User: The target is a CENP-V/GFA domain-containing protein from leotiomyceta, possibly just one domain of it, and the binder is a nanobody.

Target sequence: MSSGSCWCGNIKYEFDGDSKHVILCHCLTCQKISGATNTANIPVARDKLTVTSGSPKSHTEKHEDGFNLTKFFCGDCGTTLYKQADADMFATVSLVQAGTLDGPAKDKISQPSAELNVKVRQPWLAEVGAAAQKQGFV

Starting nanobody: QWQLVESGGGLVQAGGSLRLSCTASGFTLSDRVNGWYRQTAGNEREWVAFIAPRGSTKYADSVKGRFTISRDNAKNTVYLQMNSLKPEDTAVYYCATLSVLEEFYISWGQGTPVTVSS

In silico complex, binder last:
């Protein structure tokens, strides 16, 4: 059982840990959402992710590649906890933001298995280890 | 044990057509992203097309309008219909699959060579 929370602690979530791998996404939308160079995403089947405390707010906007992306965040502190996309390849998962994990789950975050949208990776960032390098989402 | 087996390659004259097949055993294709890549000697593999679990498709610009990807879930098989073939389509074609939930990786078949003569 993995768990996480927002910065202020008002929102908490849990999941069964269906996947231990991490996907970095460098797309322009992820740069805006994170306020950084990328997001680190843990895919979790949508029916396996449970919000156990608080109620996240959501915001939906069209991604530059044409699908809708929704971020779920704390209305008090602004922390994005997870995202969901209606793009076919992501339609069954939530993309948990790895930095919001707590306790033992945080210590077990693995090296990314893939980097997506490397065509817009900031040029001063190196490739991460053996992670698969994808110009777009594939 | 997972296997992907490509077939349908061969020699064809420019302007002709081929249909490539990729059959999976040991796992189900319908809940995965399935795609085709191709490779010429001395170059990296180039993405050609994919089909996602709910049937949406996407194509590289170089093949758009000429190639069609499809999937038959009952046969656990992905197809690439290649029409209006050009000599520059000559390559070894590889079937690939990935699952976002398990591990974000691509499993490859052995490849099927396609030669388009001018």
């Amino acid at each position: 059982m993995s768990s996480g929370s927002c910065w202020c602690g008002n929102i908490k979530y849990e999941f069964d840990g269906d996947s231990k791998h991490v996907i970095l996404c460098h797309c322009l939308t992820c740069q805006k959402i994170s306020g950084a160079t990328n997001t680190a995403n843990i895919p979790v089947a949508r029916d396996k992710l449970t919000v156990t405390s608080g109620s996240p707010k959501s915001h939906t906007e069209k991604h530059e590649d044409g699908f809708n992306l929704t971020k779920f965040f704390c209305g008090d502190c602004g922390t994005t906890l997870y995202k969901q996309a209606d793009a076919d390849m992501f339609a069954t998962v939530s993309l948990v933001q790895a930095g919001t994990l707590d306790g033992p789950a945080k210590d077990k975050i693995s090296q990314p298995s893939a980097e997506l949208n490397v065509k817009v990776r900031q040029p001063w960032l190196a490739e991460v280890g053996a992670a698969a390098q994808k110009q777009g989402f594939v | 044990q997972w296997q992907l087996v490509e077939s349908g390659g061969g020699l064809v004259q420019a302007g002709g057509s081929l249909r490539l097949s990729c059959t999976a055993s040991g796992f189900t294709l319908s809940d995965r992203v399935n795609g085709w890549y191709r490779q010429t000697a001395g170059n990296e593999r180039e993405w050609v097309a994919f089909i996602a679990p709910r049937g949406s498709t996407k194509y590289a610009d170089s093949v758009k309008g000429r190639f069609t990807i499809s999937r038959d879930n009952a046969k656990n098989t992905v197809y690439l219909q290649m029409n209006s073939l050009k000599p520059e389509d000559t390559a070894v074609y590889y079937c690939a699959t990935l699952s976002v939930l398990e591990e974000f990786y691509i499993s490859w078949g052995q490849g099927t060579p396609v030669t388009v003569s001018s």

What does the site look like?

Model: It combines a helical stretch, target Asp88 to Ala91, with hydrophobic strand residues such as Ile23, Pro43, Val93 and Leu116, and loop residues including His21, Phe137 and Val138. The nanobody's CDR2 loop meets target Asp88, while CDR3 covers the strands. Numbering is sequential along each chain, with no antibody scheme. Every structure and binding verdict here comes from prediction, not measurement. Each design mutates the best nanobody so far, called the template.

User: What happens with Glu102→Ile + Phe104→Tyr?

Model: The modelled interface deteriorates sharply. In the template's CDR3, Glu102 only grazes target His21, while Phe104 rests against target His21, Ile23, Met89, Ala114 and Leu116. The mutant cannot be placed reliably, so its contacts cannot show which mutation is responsible.

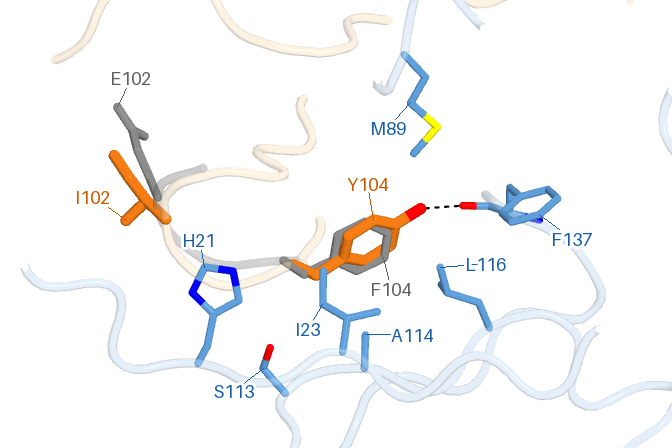
Glu102→Ile + Phe104→Tyr, with old side chains gray, new ones orange, and target residues including His21, Ile23 and Leu116 blue. Only one of the repeated predictions is pictured each time, with dashes for its possible hydrogen bonds; some don't hold up in repeat predictions, and the text doesn't count them.

User: And Val100→Phe + Glu102→His + Phe104→Val?

Model: This scores level with the template, which stays. Binder Val104 gives up the old ring's packing, but Phe100 reaches target Ile23 and Met89 while keeping valine's contacts with Pro43 and Phe90. One ring may be compensating for the other. The backbone of binder His102 also hydrogen-bonds to target His21.

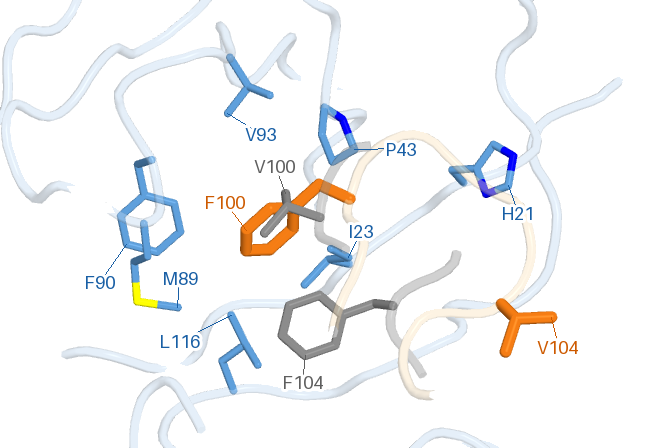
Val100→Phe and Phe104→Val beside target Ile23, Pro43, Met89 and Phe90.

User: How does Ser56→Thr + Leu101→Phe fare?

Model: It is a large predicted loss. In the template, Ser56 of CDR2 hydrogen-bonds to target Asp88, and Leu101 of CDR3 nestles against target Pro43, Val44, Ala45 and Val93. A rigid ring may fit that patch poorly, though there is no dependable pose to confirm it.

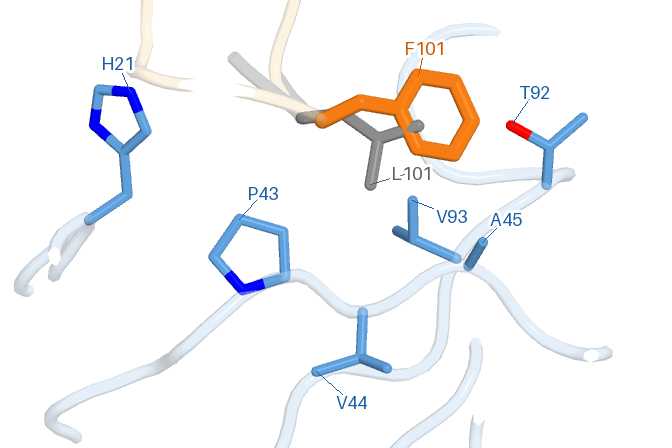
Leu101→Phe with target Pro43, Val44, Ala45 and Val93.

User: What about Val33→Met + Leu101→Trp?

Model: That scores far below the template, with no convincing placement. Both mutations enlarge side chains already in contact: Val33 in CDR1 with target Met89, and Leu101 with the patch around target Val44. Crowding is plausible at either spot.

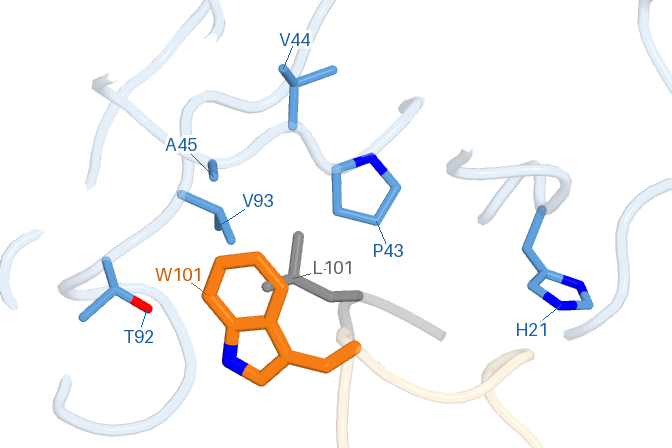
Leu101→Trp near target Pro43, Val44 and Val93.

User: What does Val100→Ile + Glu102→Ile + Ile106→Leu do?

Model: It is expected to hurt badly. Of these CDR3 residues, Val100 lies against target Pro43 and Phe90, whereas Glu102 and Ile106 just brush target His21 and Lys134, respectively. The new pose is uncertain. Both designs containing Ile102 fare very poorly, which casts suspicion on a branched hydrophobe there without isolating it.

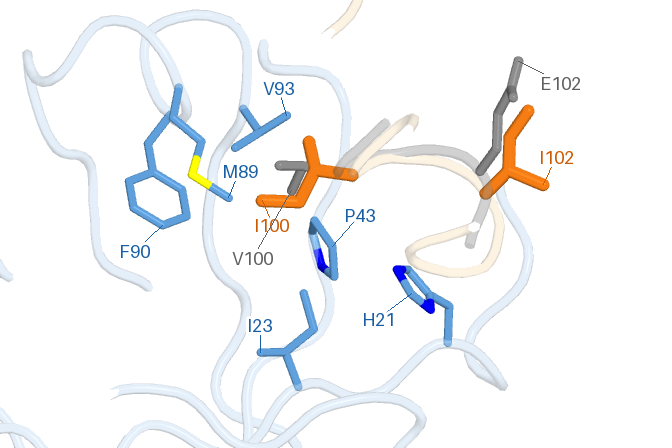
Val100→Ile and Glu102→Ile alongside target His21, Pro43 and Phe90.

User: And Pro53→His + Arg54→His + Phe104→Ile?

Model: The combination is computed to be unfavorable. In CDR2, the template's Arg54 forms a salt bridge with target Asp88, which a mostly neutral histidine is unlikely to keep. The binder also gives up a loop-stiffening proline and its ring at 104. Without a trustworthy structure, these possible costs cannot be separated.

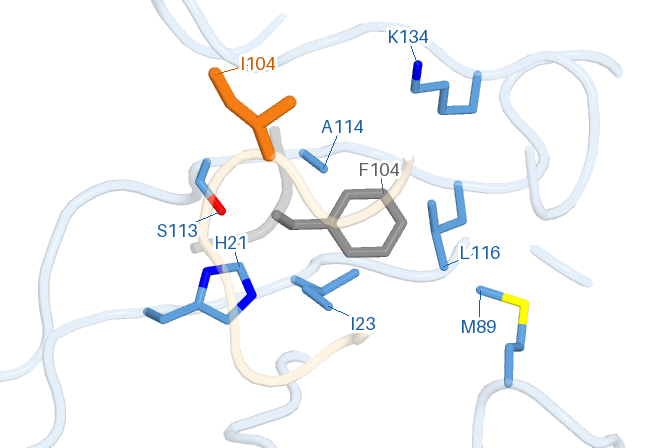
Phe104→Ile among target Ile23, Met89, Ala114 and Leu116.

User: How about Gly55→Ala + Leu101→Ile + Glu102→Asp?

Model: A predicted loss, with the pose unresolved. The template's Gly55 hydrogen-bonds to target Asp88 through its backbone, perhaps in a conformation alanine resists. In CDR3, isoleucine moves the branch point of a well-packed leucine, and aspartate shortens the neighboring acid. Even conservative mutations can alter a loop's fit.

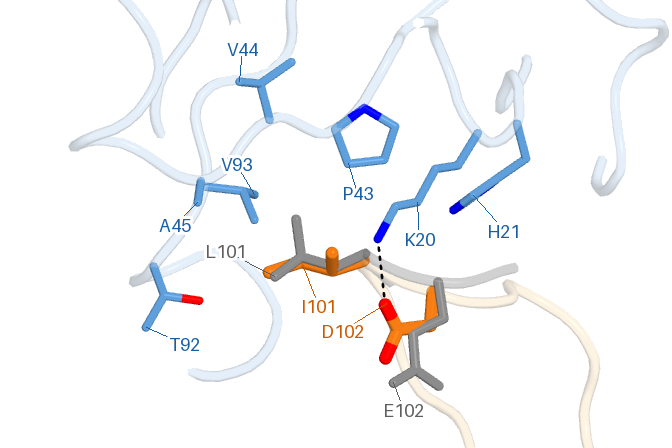
Leu101→Ile and Glu102→Asp with target Lys20, His21, Pro43 and Val93.

User: What comes of Pro53→Ile + Phe104→Thr?

Model: It scores below the template. Binder Pro53 only skims target Asp88 and Met89, so its role may be to shape CDR2. Small, polar threonine seems a poor substitute for a ring against target Ile23 and Leu116. Both ideas are inferences, since no reliable complex emerges.

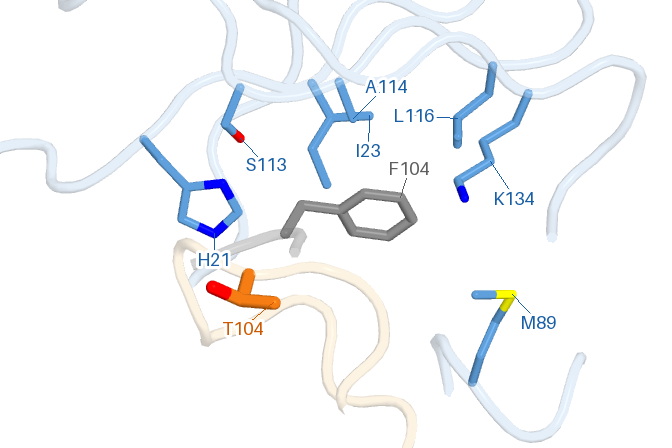
Phe104→Thr next to target Ile23, Met89 and Leu116.

User: And Phe104→Tyr + Tyr105→Arg?

Model: The modelled interface improves, and this becomes the template. Binder Tyr104 keeps the packing against target Ile23, Met89, Ala114 and Leu116, leaves His21, and adds Phe90 and Phe137. It also hydrogen-bonds to the backbone of target Phe137, presumably through its hydroxyl. Elsewhere, binder Glu103 settles against target His21, and framework Trp47 loses target Val138.

Binder position 105 has no stable contact before or after, so tyrosine offers the visible explanation. Yet the same tyrosine scores very poorly when paired with Ile102, so its neighbors appear to matter.

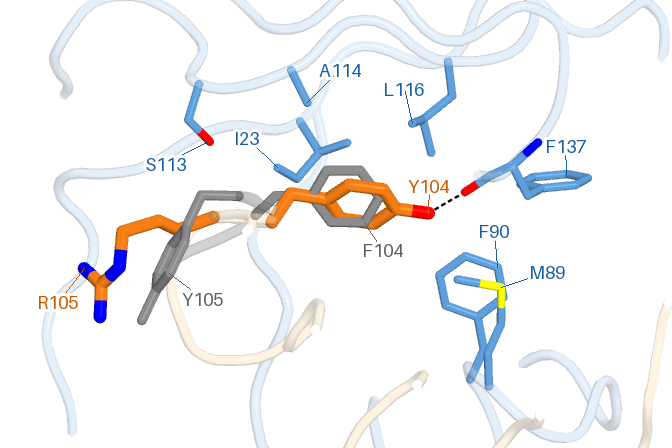
Phe104→Tyr + Tyr105→Arg with target Ile23, Phe90, Leu116 and Phe137.

User: What does Ala52→Tyr + Ser56→Thr give?

Model: No appreciable predicted change, so neither is kept. In CDR2, Tyr52 extends alanine's contact with target Asp88 to Met89, and Thr56 preserves serine's hydrogen bonds to target Asp88. That tolerance points toward phenylalanine as the problem in Ser56→Thr + Leu101→Phe, although the template differs.

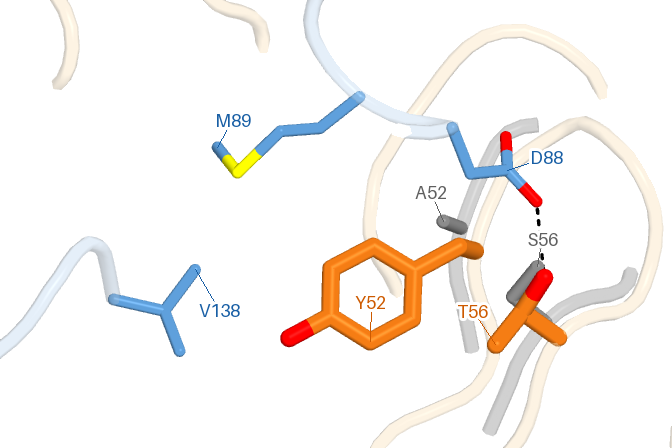
Ala52→Tyr + Ser56→Thr beside target Asp88, Met89 and Val138.

User: How does Arg54→Asp + Glu103→Asn + Tyr104→Ile compare?

Model: It is computed to be strongly unfavorable and has no credible pose. Binder Asp54 would put a negative charge beside target Asp88, where arginine makes a salt bridge. The design also alters binder Glu103, which hydrogen-bonds to target His21 and Ser113, and removes tyrosine's ring and hydroxyl. Any of these could contribute.

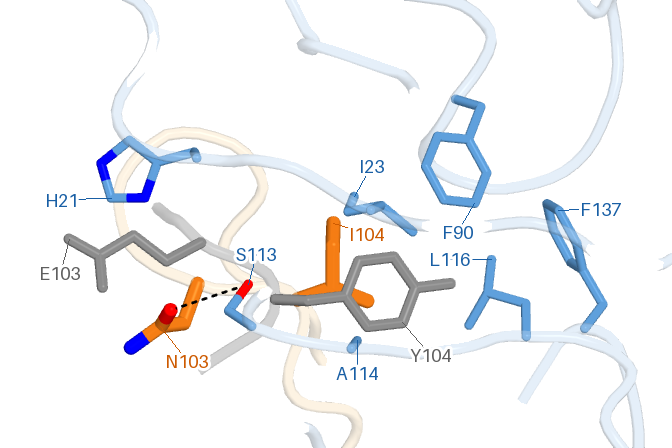
Glu103→Asn and Tyr104→Ile near target His21, Ser113 and Phe137.

User: And Ser56→Pro + Tyr104→Met + Ile106→Arg?

Model: The modelled interface deteriorates greatly. Proline lacks the backbone NH and hydroxyl that serine can offer target Asp88, and methionine cannot reproduce tyrosine's bond to target Phe137. Binder Arg106 might also repel target Lys134. The pose is too uncertain to check these ideas.

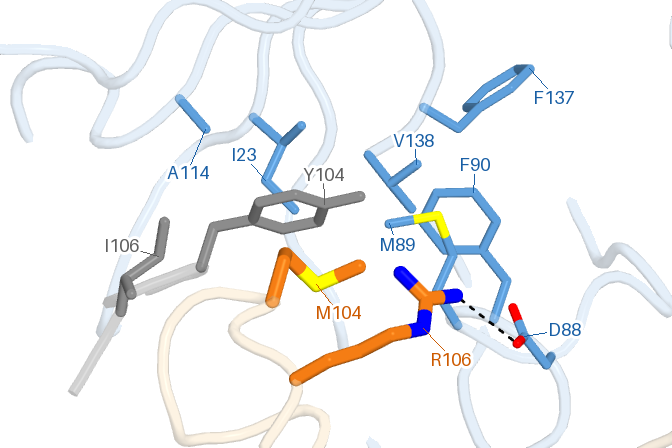
Tyr104→Met and Ile106→Arg with target Ile23, Phe90, Phe137 and Val138.

User: What about Pro53→Ala + Glu103→Asp + Tyr104→Phe?

Model: This brings a large predicted loss, without a settled pose. Each mutation trims a contacting binder residue: Pro53 now rests on target Asp88, Glu103 reaches target His21, and Tyr104 bonds to target Phe137. Several small deletions may add up.

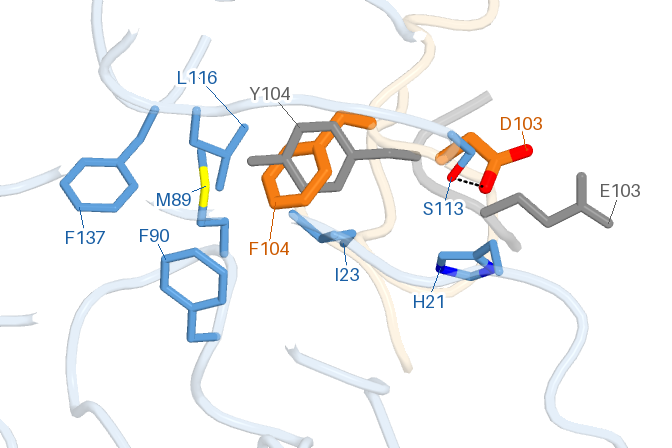
Glu103→Asp and Tyr104→Phe alongside target His21, Ser113 and Phe137.

User: How does Arg54→Leu + Tyr104→Phe do?

Model: It is expected to hurt. Binder Leu54 retains packing and a backbone hydrogen bond with target Asp88, but loses the salt bridge and the bond to target Asp86's backbone. Binder Phe104 still meets target Ile23, Met89, Phe90 and Leu116, but loses Ala114 and Phe137, hydrogen bond included. The missing polar contacts are a likely cause, though each mutation's share is unknown.

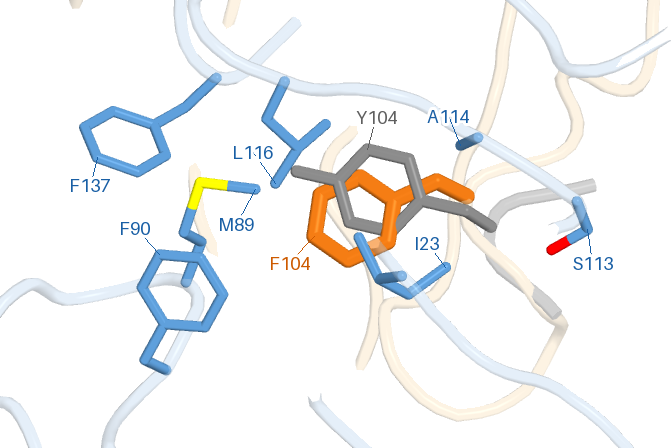
Tyr104→Phe among target Ile23, Phe90, Ala114 and Phe137.

User: And Val100→Leu + Leu101→Phe?

Model: The pair scores below the template. Binder Leu100 adds target Met89 and Val93, while Phe101 trades target Pro43 for Ala45. Over in CDR2, Arg54 loses its salt bridge to target Asp88 and its bond to Asp86. Extra bulk in one loop may shift the binder at the other loop's expense.

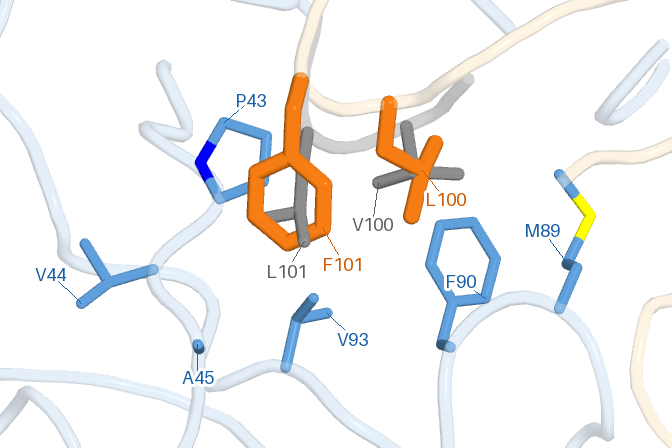
Val100→Leu + Leu101→Phe with target Pro43, Ala45, Met89 and Val93.

User: What is the effect of Ala52→His + Ile106→Asp?

Model: It is computed to be about neutral, and the template stays. Binder His52 touches target Asp88 as alanine does, and Asp106 gains a salt bridge with target Lys134. Binder Leu101 and Arg105 pick up hydrogen bonds, while Glu103 loses its packing against target His21. The new polar contacts may barely repay the cost of shedding water.

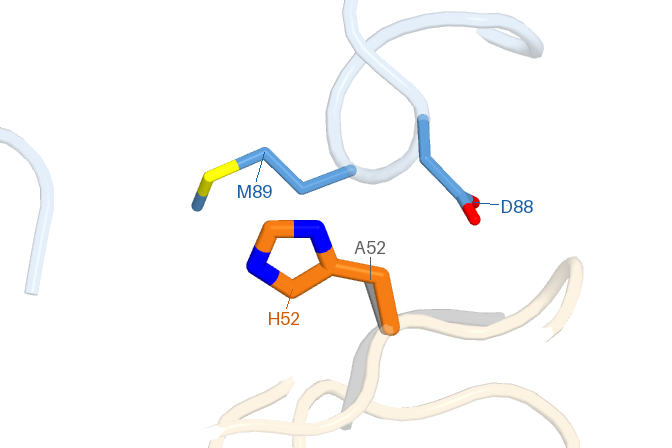
Ala52→His beside target Asp88 and Met89.

User: And Ala52→Tyr + Ile106→Trp?

Model: A large predicted gain makes this the new template. Binder Tyr52 spans target Asp88 and Met89, while Trp106 only brushes target Lys134 and Val138. Binder Pro53 gains target Met89, Val100 gains target Val93, and the Leu101 backbone bonds to target His21, although binder Ser56 and Glu103 lose some packing.

Tyr52 brings no gain when paired with Thr56, so tryptophan or the combination may matter. Tryptophan's light contacts do not explain an effect this size.

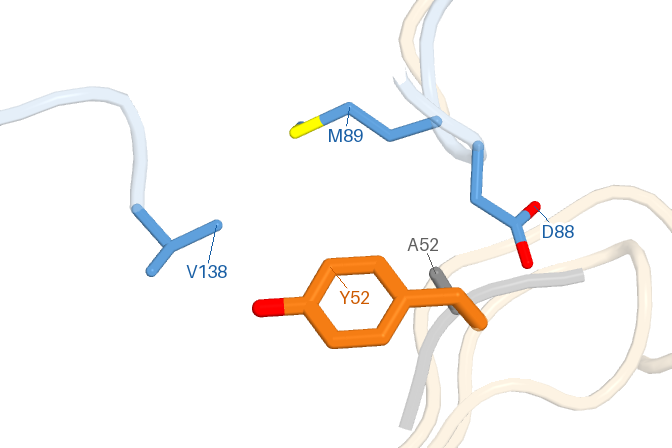
Ala52→Tyr with target Asp88, Met89 and Val138.

User: What about Phe50→His + Glu102→Lys + Glu103→Asp?

Model: It scores above the template and replaces it. In CDR2, His50 keeps phenylalanine's contact with target Val138. Binder Lys102 gives up glutamate's salt bridge with target Lys20 and makes a backbone hydrogen bond to His21, while binder position 103 stays peripheral. Binder Tyr104 gains target Lys134, and Val100 loses target Met89. These exchanges do not clearly account for the gain.

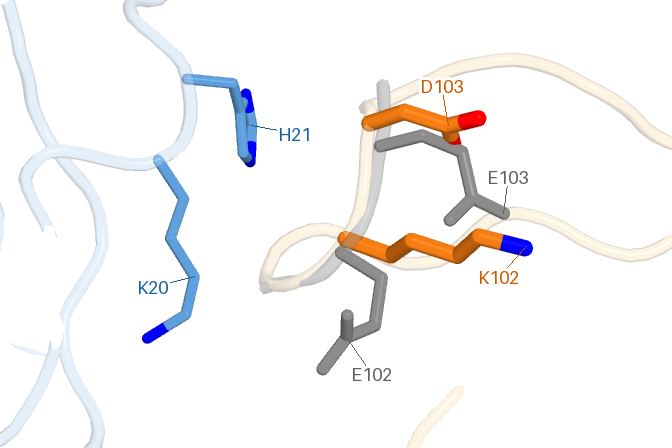
Glu102→Lys and Glu103→Asp near target Lys20 and His21.

User: Which design ranks highest overall?

Model: That one, whose confidently modelled interface scores far above the start. It carries Phe50→His + Ala52→Tyr + Glu102→Lys + Glu103→Asp + Phe104→Tyr + Tyr105→Arg + Ile106→Trp.

Final sequence: QWQLVESGGGLVQAGGSLRLSCTASGFTLSDRVNGWYRQTAGNEREWVAHIYPRGSTKYADSVKGRFTISRDNAKNTVYLQMNSLKPEDTAVYYCATLSVLKDYRWSWGQGTPVTVSS

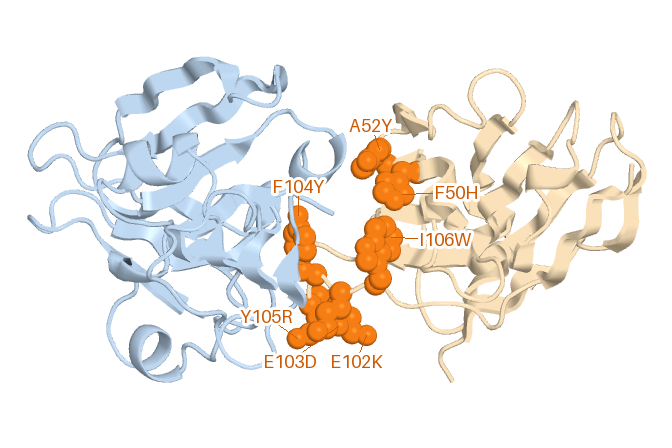
The whole final complex, with the target pale blue, the binder pale orange, and side chains that differ from the start as orange spheres.

User: So what does this target want from a binder?

Model: In CDR3, the predictions favor tyrosine at 104, with its ring among target Ile23, Met89, Phe90 and Leu116 and a hydrogen bond to the Phe137 backbone. They favor modest aliphatic side chains, binder Val100 and Leu101, against target Pro43 and Val93, with the loop's backbone bonding to target His21. In the final model, binder Arg105 bonds to the backbones of target Ser113 and Ala130, and binder Trp106 and His50 lie against target Val138, though none is tested alone.

In CDR2, they favor keeping Pro53, Arg54, Gly55 and a small hydroxyl residue at 56 around target Asp88, with binder Tyr52 joining CDR1's Val33 against target Met89.

The predictions argue against large aromatics at binder position 101, isoleucine at 102, an acid at 54, proline at 56, and giving up Tyr104. All of these warnings come from combined mutations, so they are best read as tendencies.